Client: The target is an S24/S26 family peptidase from Bacillota: MSKSTFEEVLAEKGTLIYTNVGDSMYPLIKPRDLLVIKRPELPLKRLDIPLYKRDSGQYVLHRILKVRKDDYLICGDNRVGTESGITDRHIIGVLTDIIRNGETISVYSTKNRIYAHLYCDFMPLKRVIFRIKQVFK

The starting nanobody is: QLQLVESGGGLVQAGGSMRLSCAASGFDKGTEMGWHRQAPGKQRELVAKILVYYTEYDDSVKGRFTISRDNTKNTVYLQMNSLKVEDTAVYYCAAEVFTEYGAYTYWGQGTQVTVSS

Predicted starting complex, target first:
């Protein structure tokens, strides 16, 4: 067994592709989706989905809600808790496409841009929807 | 338990064909799988790799080798046609697993392929 960093793999190939694990970006990203990560053009923009490395060494794929003076404010699509303190130094790559059932889906398509603005950008509505889900759970 | 077990190697004459199998247990169906080889005195090199919807080959084997995957049997194959003496090597099955802390490459024990003239 040998170990590489995601950044080494991305640097070698220009594109990093791997299978989704977890549900933090649901419903955009579903189980068994393949995730297409490309080199970032820094600084990133609001609603971009970085792959970033926390100071702990953990890789995370979540969405930028705000580009602030000193960091990015980040949240998973299927989460209400936000993360602060992520800067350009932490950014490994950016999600551009999802491959599902052999079809390539751009995260920047019109449908996904509408989803991002209506659901992820408007946190008060998202929090209401999340509370409704908890009641029926 | 994550495990890779190669089989199918042996002696073959130049121009012949051989199929290698890799029984892969414990790996997700979206895991990148591949074959590498190491000839005596040389570094291990990539031969072919497969992800769910695409394949890649080293230039030296394009058109002669085909990688495939049977997810119902959890097995990865390397079909080797038009074998040449320079294809002689130990062939290793590999799996690359991406985790929240990095990418890990798992290796099988290797199977010897010897191509005689």
């Amino acid at each position: 067994m040998s170990k590489s960093t995601f950044e080494e793999v991305l640097a070698e190939k220009g594109t990093l592709i791997y299978t989704n694990v977890g549900d933090s970006m649901y419903p955009l990203i579903k189980p068994r989706d393949l995730l297409v990560i490309k080199r970032p053009e820094l600084p990133l923009k609001r609603l971009d989905i970085p792959l970033y490395k926390r100071d702990s060494g953990q890789y995370v794929l979540h969405r930028i809600l705000k580009v602030r003076k000193d960091d990015y404010l980040i949240c998973g699509d299927n989460r209400v808790g936000t993360e602060s303190g992520i800067t350009d130094r932490h950014i490994i790559g950016v999600l551009t496409d999802i491959i599902r059932n052999g079809e390539t889906i751009s995260v920047y398509s019109t449908k996904n841009r509408i989803y991002a603005h209506l659901y992820c950008d408007f946190m008060p509505l998202k929090r209401v929807i999340f509370r409704i889900k908890q009641v029926f759970k | 338990q994550l495990q890779l077990v190669e089989s199918g190697g042996g002696l073959v004459q130049a121009g012949g064909s051989m199929r290698l199998s890799c029984a892969a247990s414990g790996f997700d169906k979206g895991t990148e799988m591949g074959w590498h080889r190491q000839a005596p005195g040389k570094q291990r090199e990539l031969v072919a790799k497969i992800l769910v919807y695409y394949t890649e080959y080293d230039d030296s084997v394009k058109g002669r080798f085909t990688i495939s995957r049977d997810n119902t049997k959890n097995t990865v194959y390397l079909q080797m046609n038009s074998l040449k003496v320079e294809d002689t090597a130990v062939y290793y099955c590999a799996a690359e697993v991406f985790t929240e802390y990095g990418a890990y490459t798992y290796w099988g024990q290797g199977t010897q392929v010897t191509v005689s003239s």

Consultant: All the structures and binding effects discussed here are computed predictions, not measurements.

Client: Numbering each chain sequentially, is predicted binding increased, decreased or unchanged by editing the binder's tyrosine 106 to leucine?

Consultant: Greatly decreased. Tyr106, in CDR3, rests against the target's Met1, and with leucine no reliable bound arrangement emerges. The broad ring may cover methionine in a way leucine cannot. The starting design remains the template, the best so far and the base for each edit.

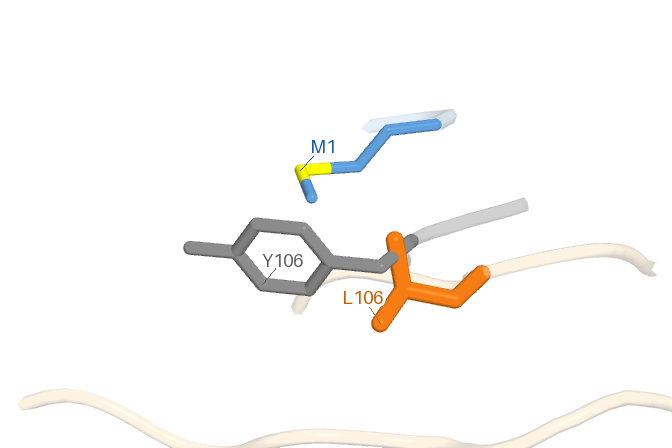
Tyrosine 106 to leucine beside target Met1, with the old side chain gray, the new one orange and target residues blue. Throughout, dashed lines are the polar contacts of just the one model drawn; some don't hold up in repeat predictions, and the text doesn't count them.

Client: Tell me plainly whether glutamate 96 to isoleucine helps or harms modelled binding.

Consultant: Neither, really, so the template stays. Glu96 in CDR3 only grazes target Ser4 and Val9, and isoleucine makes no lasting contact. Elsewhere, binder Asp28 gains a salt bridge to target Arg32, binder Lys49 leaves the like-charged target Lys13, and binder Val52 loses target Leu34. These shifts may cancel.

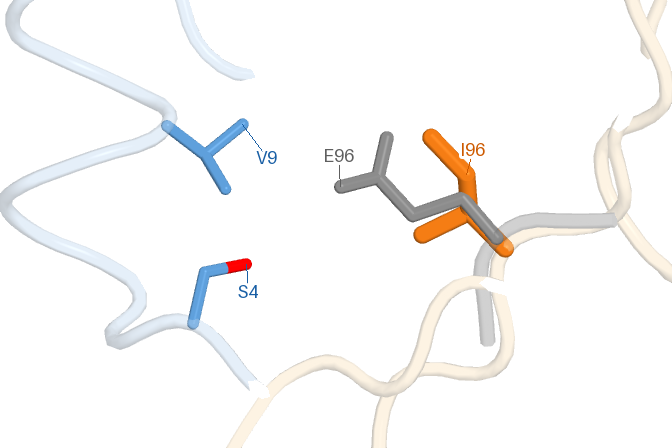
Glutamate 96 to isoleucine, with target Ser4 and Val9.

Client: Up, down or flat: where does leucine 51 to glycine send predicted binding?

Consultant: Far down. Leu51 in CDR2 sits against target Ile17 and Leu34, while the glycine variant has no convincing placement. Removing the side chain probably uncovers this hydrophobic patch and may loosen the loop.

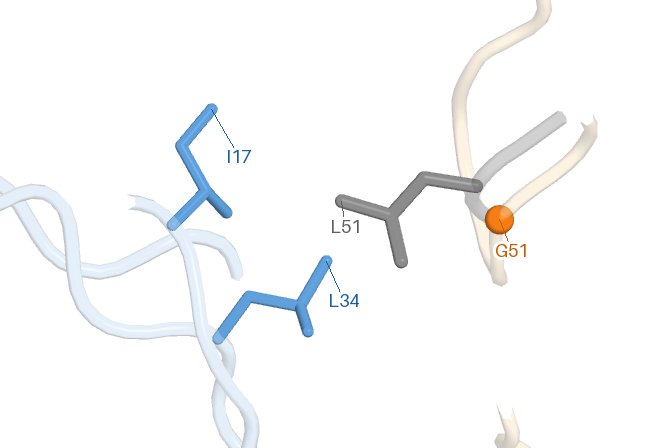
Leucine 51 to glycine, with target Ile17 and Leu34.

Client: Does computed binding rise after threonine 31 to isoleucine?

Consultant: No, it falls. Thr31 in CDR1 merely brushes target Thr19, yet the variant cannot be placed with confidence. So faint a contact doesn't explain the loss.

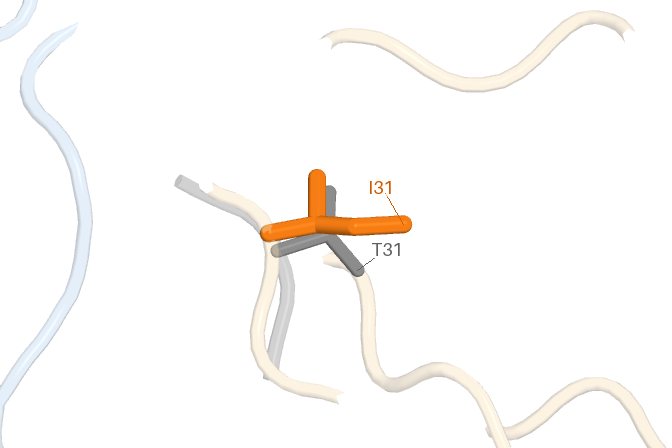
Threonine 31 to isoleucine in the binder.

Client: Is tyrosine 101 to threonine expected to make the binder stickier?

Consultant: No, less sticky. Tyr101 in CDR3 lies against target Gly57 and Gln58, and its backbone hydrogen-bonds to target Lys3. With threonine the binding arrangement is uncertain, perhaps because a short, branched side chain cannot replace the ring's flat surface.

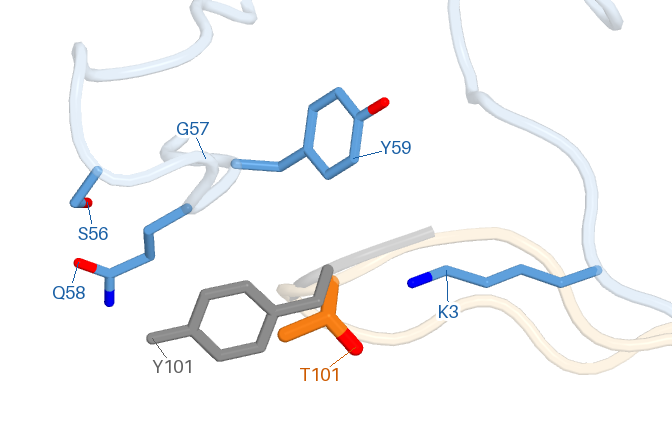
Tyrosine 101 to threonine, with target Lys3 and Ser56 through Tyr59.

Client: After glutamate 96 to tryptophan, is the nanobody predicted to bind more or less avidly?

Consultant: Far less avidly, it seems. Glutamate skims target Ser4 and Val9, whereas tryptophan leaves no dependable complex. Since isoleucine is tolerated here, excess bulk is a likelier cause than lost charge.

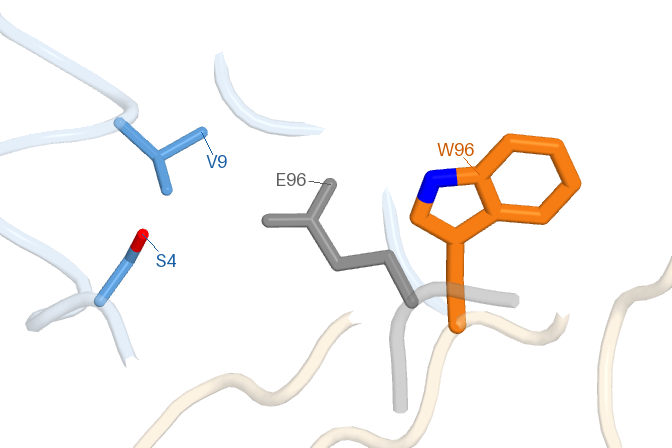
Glutamate 96 to tryptophan, with target Ser4 and Val9.

Client: How would you classify predicted binding after glycine 102 to asparagine?

Consultant: Essentially unchanged. Gly102 in CDR3 lightly touches target Lys3, Ser4, Phe6 and Tyr59. Asparagine settles against that lysine with no evident benefit, so the template keeps glycine.

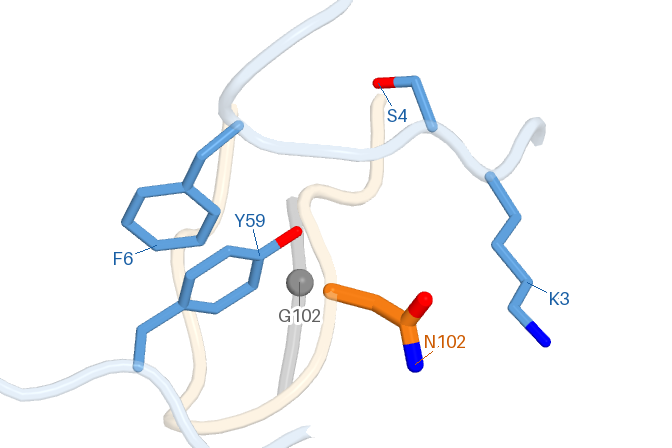
Glycine 102 to asparagine, with target Lys3, Ser4, Phe6 and Tyr59.

Client: Does alanine 103 to isoleucine help or harm?

Consultant: It helps predicted binding. This CDR3 position keeps its backbone-to-backbone hydrogen bond with target Ser4, but its packing moves from that serine to Phe6 and Val9 on a target helix. The larger hydrophobic side chain plausibly suits that nonpolar surface. Binder Trp107 also gains a hydrogen bond to target Ser2. This variant becomes the template.

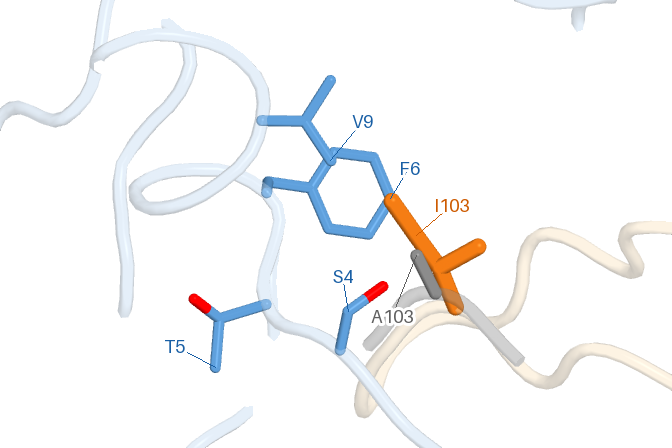
Alanine 103 to isoleucine, with target Ser4, Thr5, Phe6 and Val9.

Client: Is modelled binding up, down or flat with isoleucine 103 to leucine?

Consultant: Down. Leucine keeps the backbone bond and the contact with target Phe6, but leans on Ser4 instead of Val9. A salt bridge from binder Glu56 to target Lys13 also goes. The two side chains are the same size, so branching seems to matter.

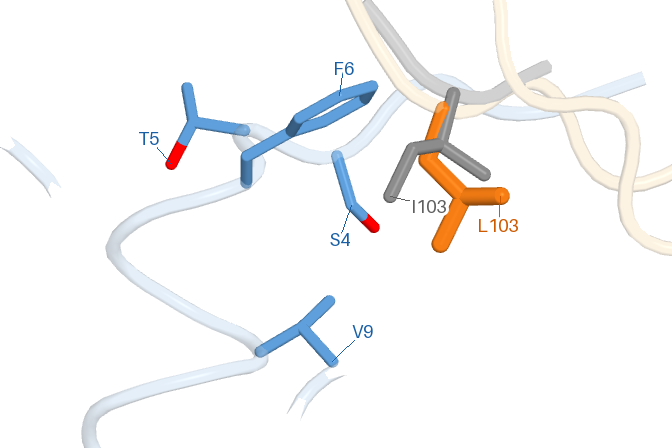
Isoleucine 103 to leucine, with target Ser4, Thr5, Phe6 and Val9.

Client: Determine whether predicted binding rises after threonine 99 to serine.

Consultant: No, it stays flat. Either residue at this CDR3 position only skims target Phe6 and Tyr59, suggesting that threonine's methyl group adds little. The template retains Thr99.

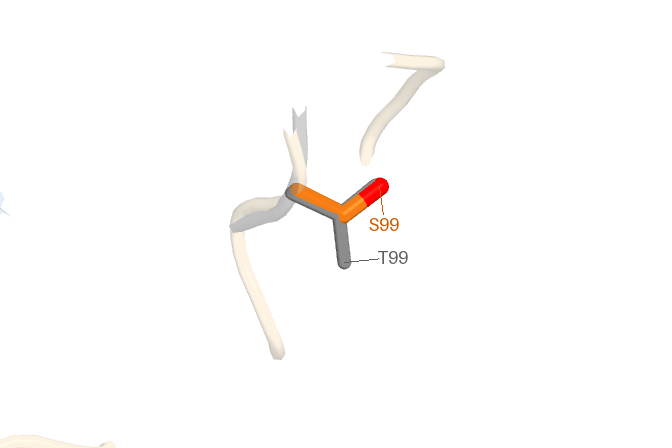
Threonine 99 to serine in the binder.

Client: Does isoleucine 103 to glutamate make the binder stickier?

Consultant: No, it is predicted to be much less sticky. Isoleucine's fit against target Phe6 and Val9 gives way to no credible bound position. Burying a negative charge on that nonpolar patch is probably costly.

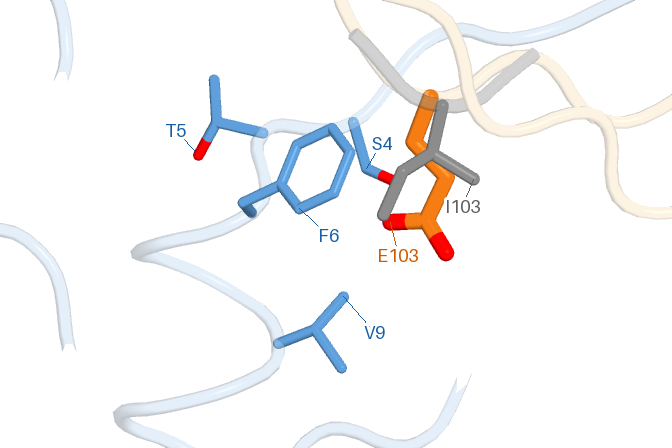
Isoleucine 103 to glutamate, laid onto the template's pose, with target Ser4, Thr5, Phe6 and Val9.

Client: After lysine 29 to aspartate, does the modelled nanobody bind more or less avidly?

Consultant: More avidly, it seems. Lys29 in CDR1 has no stable partner, while aspartate just reaches target Arg32. Swapping a positive charge for a negative one likely suits that arginine. Binder Tyr54 also gains contact with target Leu34, although three links disappear: binder Gly30 to target Thr19, binder Glu56 to target Lys13, and binder Trp107 to target Ser2. Asp29 joins Ile103 in the template.

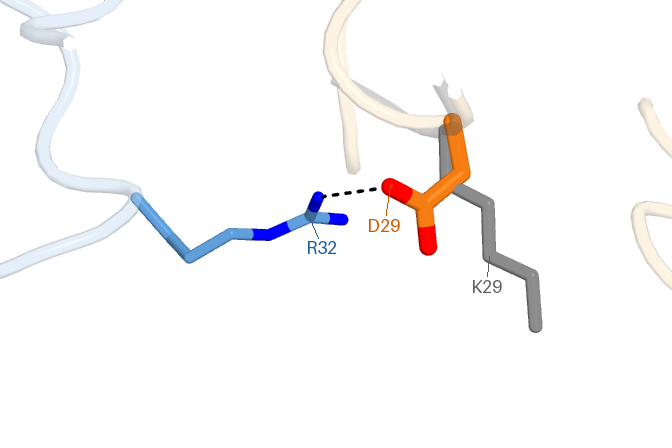
Lysine 29 to aspartate, with target Arg32.

Client: Is computed binding increased, decreased or unchanged by valine 52 to arginine?

Consultant: Increased. Val52 in CDR2 rests on target Arg32 and Leu34. Arginine gives up the leucine, but lies along Arg32 and hydrogen-bonds to its backbone, which may outweigh having two positive charges close together. Binder Tyr54 loses target Leu34, and binder Ile103 loses target Val9. Arg52 is carried into the template.

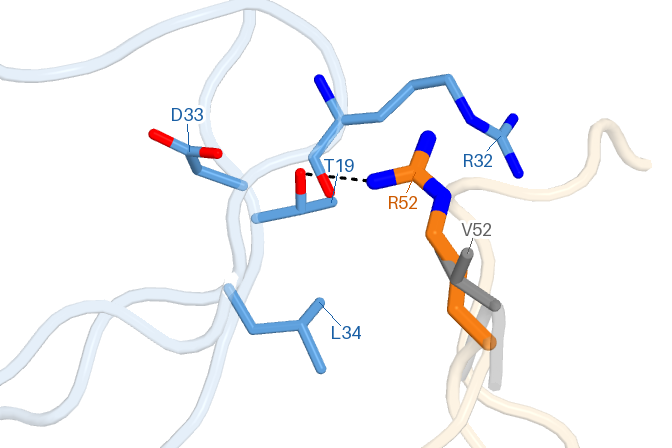
Valine 52 to arginine, with target Thr19, Arg32, Asp33 and Leu34.

Client: Plainly, does threonine 99 to methionine help or harm predicted binding?

Consultant: It harms. Methionine grazes target Phe6 and Tyr59 just as threonine does, and binder Ile103 even regains target Val9. The contacts don't account for this decline.

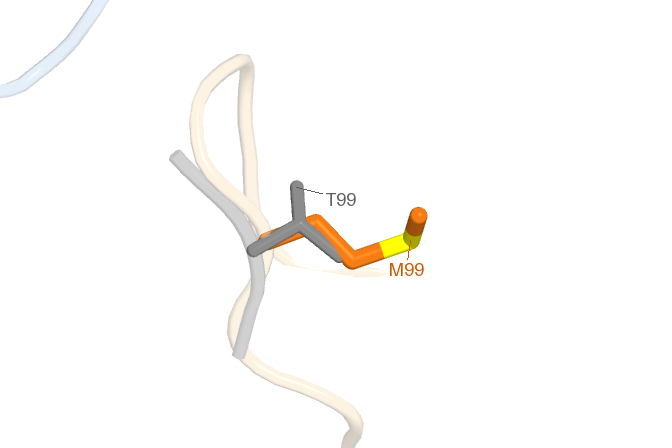
Threonine 99 to methionine in the binder.

Client: Up, down or flat for tyrosine 104 to leucine?

Consultant: Flat, by prediction. Tyr104 in CDR3 covers target Met1 and Lys3. Leucine holds only the lysine, while binder Trp107 recovers its hydrogen bond to target Ser2, possibly compensating. The template keeps tyrosine.

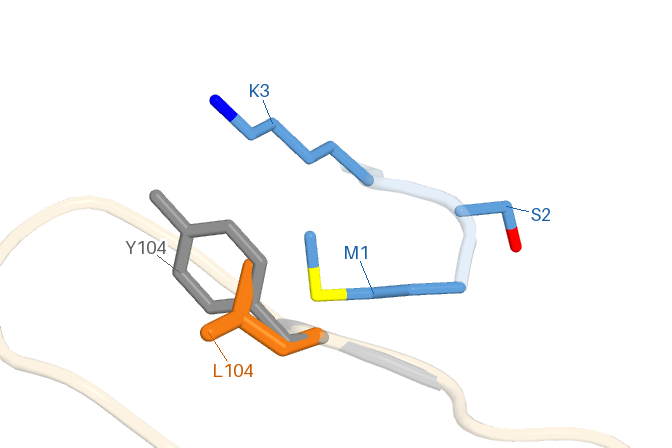
Tyrosine 104 to leucine, with target Met1, Ser2 and Lys3.

Client: Does expected binding rise after arginine 52 to tyrosine?

Consultant: No, it stays about level. Tyrosine gives up the hydrogen bond to target Arg32, but removes the charge repulsion and spreads over target Thr19, Arg32 and Leu34. Binder Tyr54 also regains that leucine. Broader packing appears to substitute for the polar bond, and Arg52 stays in the template.

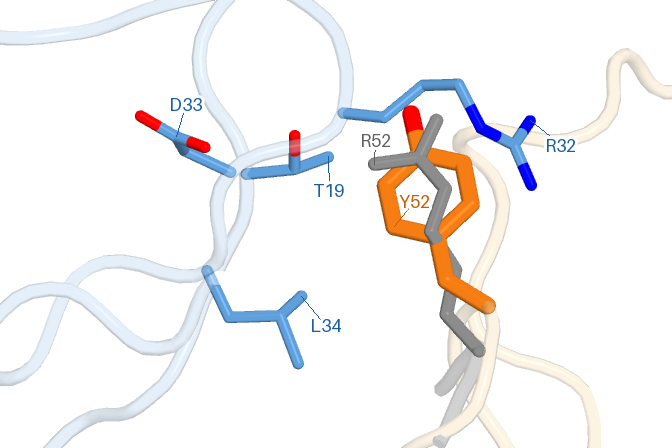
Arginine 52 to tyrosine, with target Thr19, Arg32, Asp33 and Leu34.

Client: Is the binder predicted to be stickier with isoleucine 103 to asparagine?

Consultant: No, far less sticky. Ile103 pairs its backbone with target Ser4 and presses on target Phe6, whereas the asparagine variant finds no trustworthy fit. Even an uncharged polar group seems poorly suited to this patch.

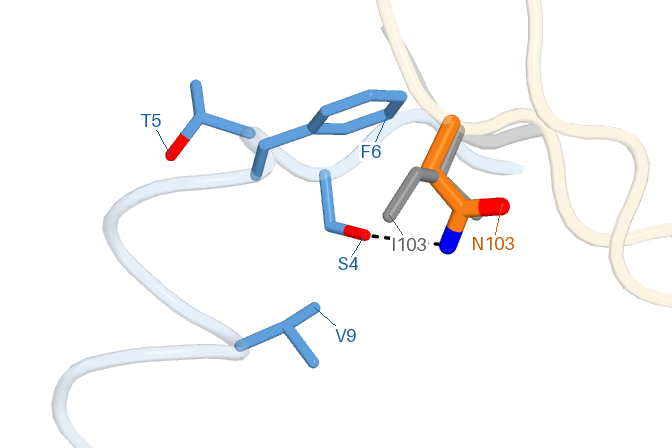
Isoleucine 103 to asparagine, with target Ser4, Thr5, Phe6 and Val9.

Client: After tyrosine 101 to alanine, is modelled binding more or less avid?

Consultant: Less avid, it seems. Alanine's backbone hydrogen-bonds to target Lys3, but the ring's contacts with target Gly57 and Gln58 are gone. Together with the threonine variant, this suggests the ring's packing is what counts here.

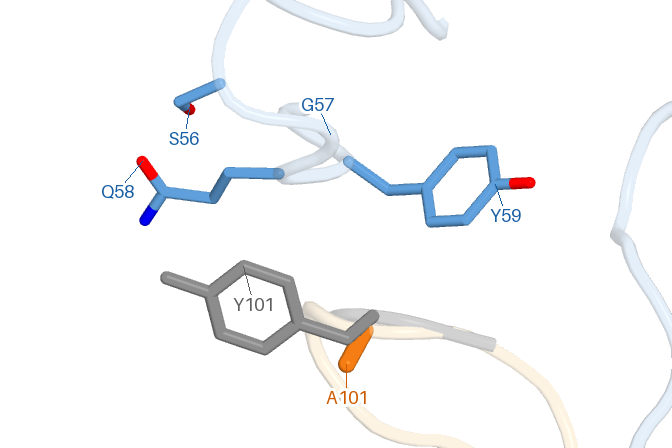
Tyrosine 101 to alanine, with target Ser56, Gly57, Gln58 and Tyr59.

Client: Which design ranks highest overall?

Consultant: The template combining alanine 103 to isoleucine, lysine 29 to aspartate and valine 52 to arginine. Its predicted binding is far better than the starting design's, with moderate confidence in the interface. In its final model, binder Asp29 forms a salt bridge with target Arg32.

Its sequence is: QLQLVESGGGLVQAGGSMRLSCAASGFDDGTEMGWHRQAPGKQRELVAKILRYYTEYDDSVKGRFTISRDNTKNTVYLQMNSLKVEDTAVYYCAAEVFTEYGIYTYWGQGTQVTVSS

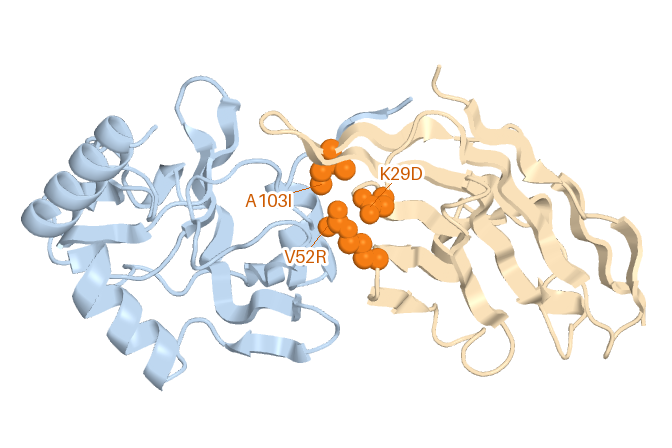
The whole final complex, with the target pale blue, the binder pale orange and side chains that differ from the start as orange spheres.

Client: What does this target want from a binder?

Consultant: The predictions favor a CDR3 that pairs backbone to backbone with the target, with binder positions 100, 103 and 105 meeting target Tyr59, Ser4 and Ser2 respectively. They favor isoleucine at 103 against target Phe6, which binder Phe98 also contacts. They also favor keeping tyrosine at 101 over target Gly57 and Gln58, and at 106 against target Met1.

In the other binder loops, they favor leucine at 51 by target Leu34, and two partners for target Arg32: aspartate at 29 to complement its charge, and arginine or tyrosine at 52 to lie against it.

Binder positions 102 and 104 tolerate the edits tried. The predictions argue against polar or charged side chains at 103, or even leucine there, as well as smaller residues at 51, 101 and 106, tryptophan at 96, methionine at 99 and isoleucine at 31.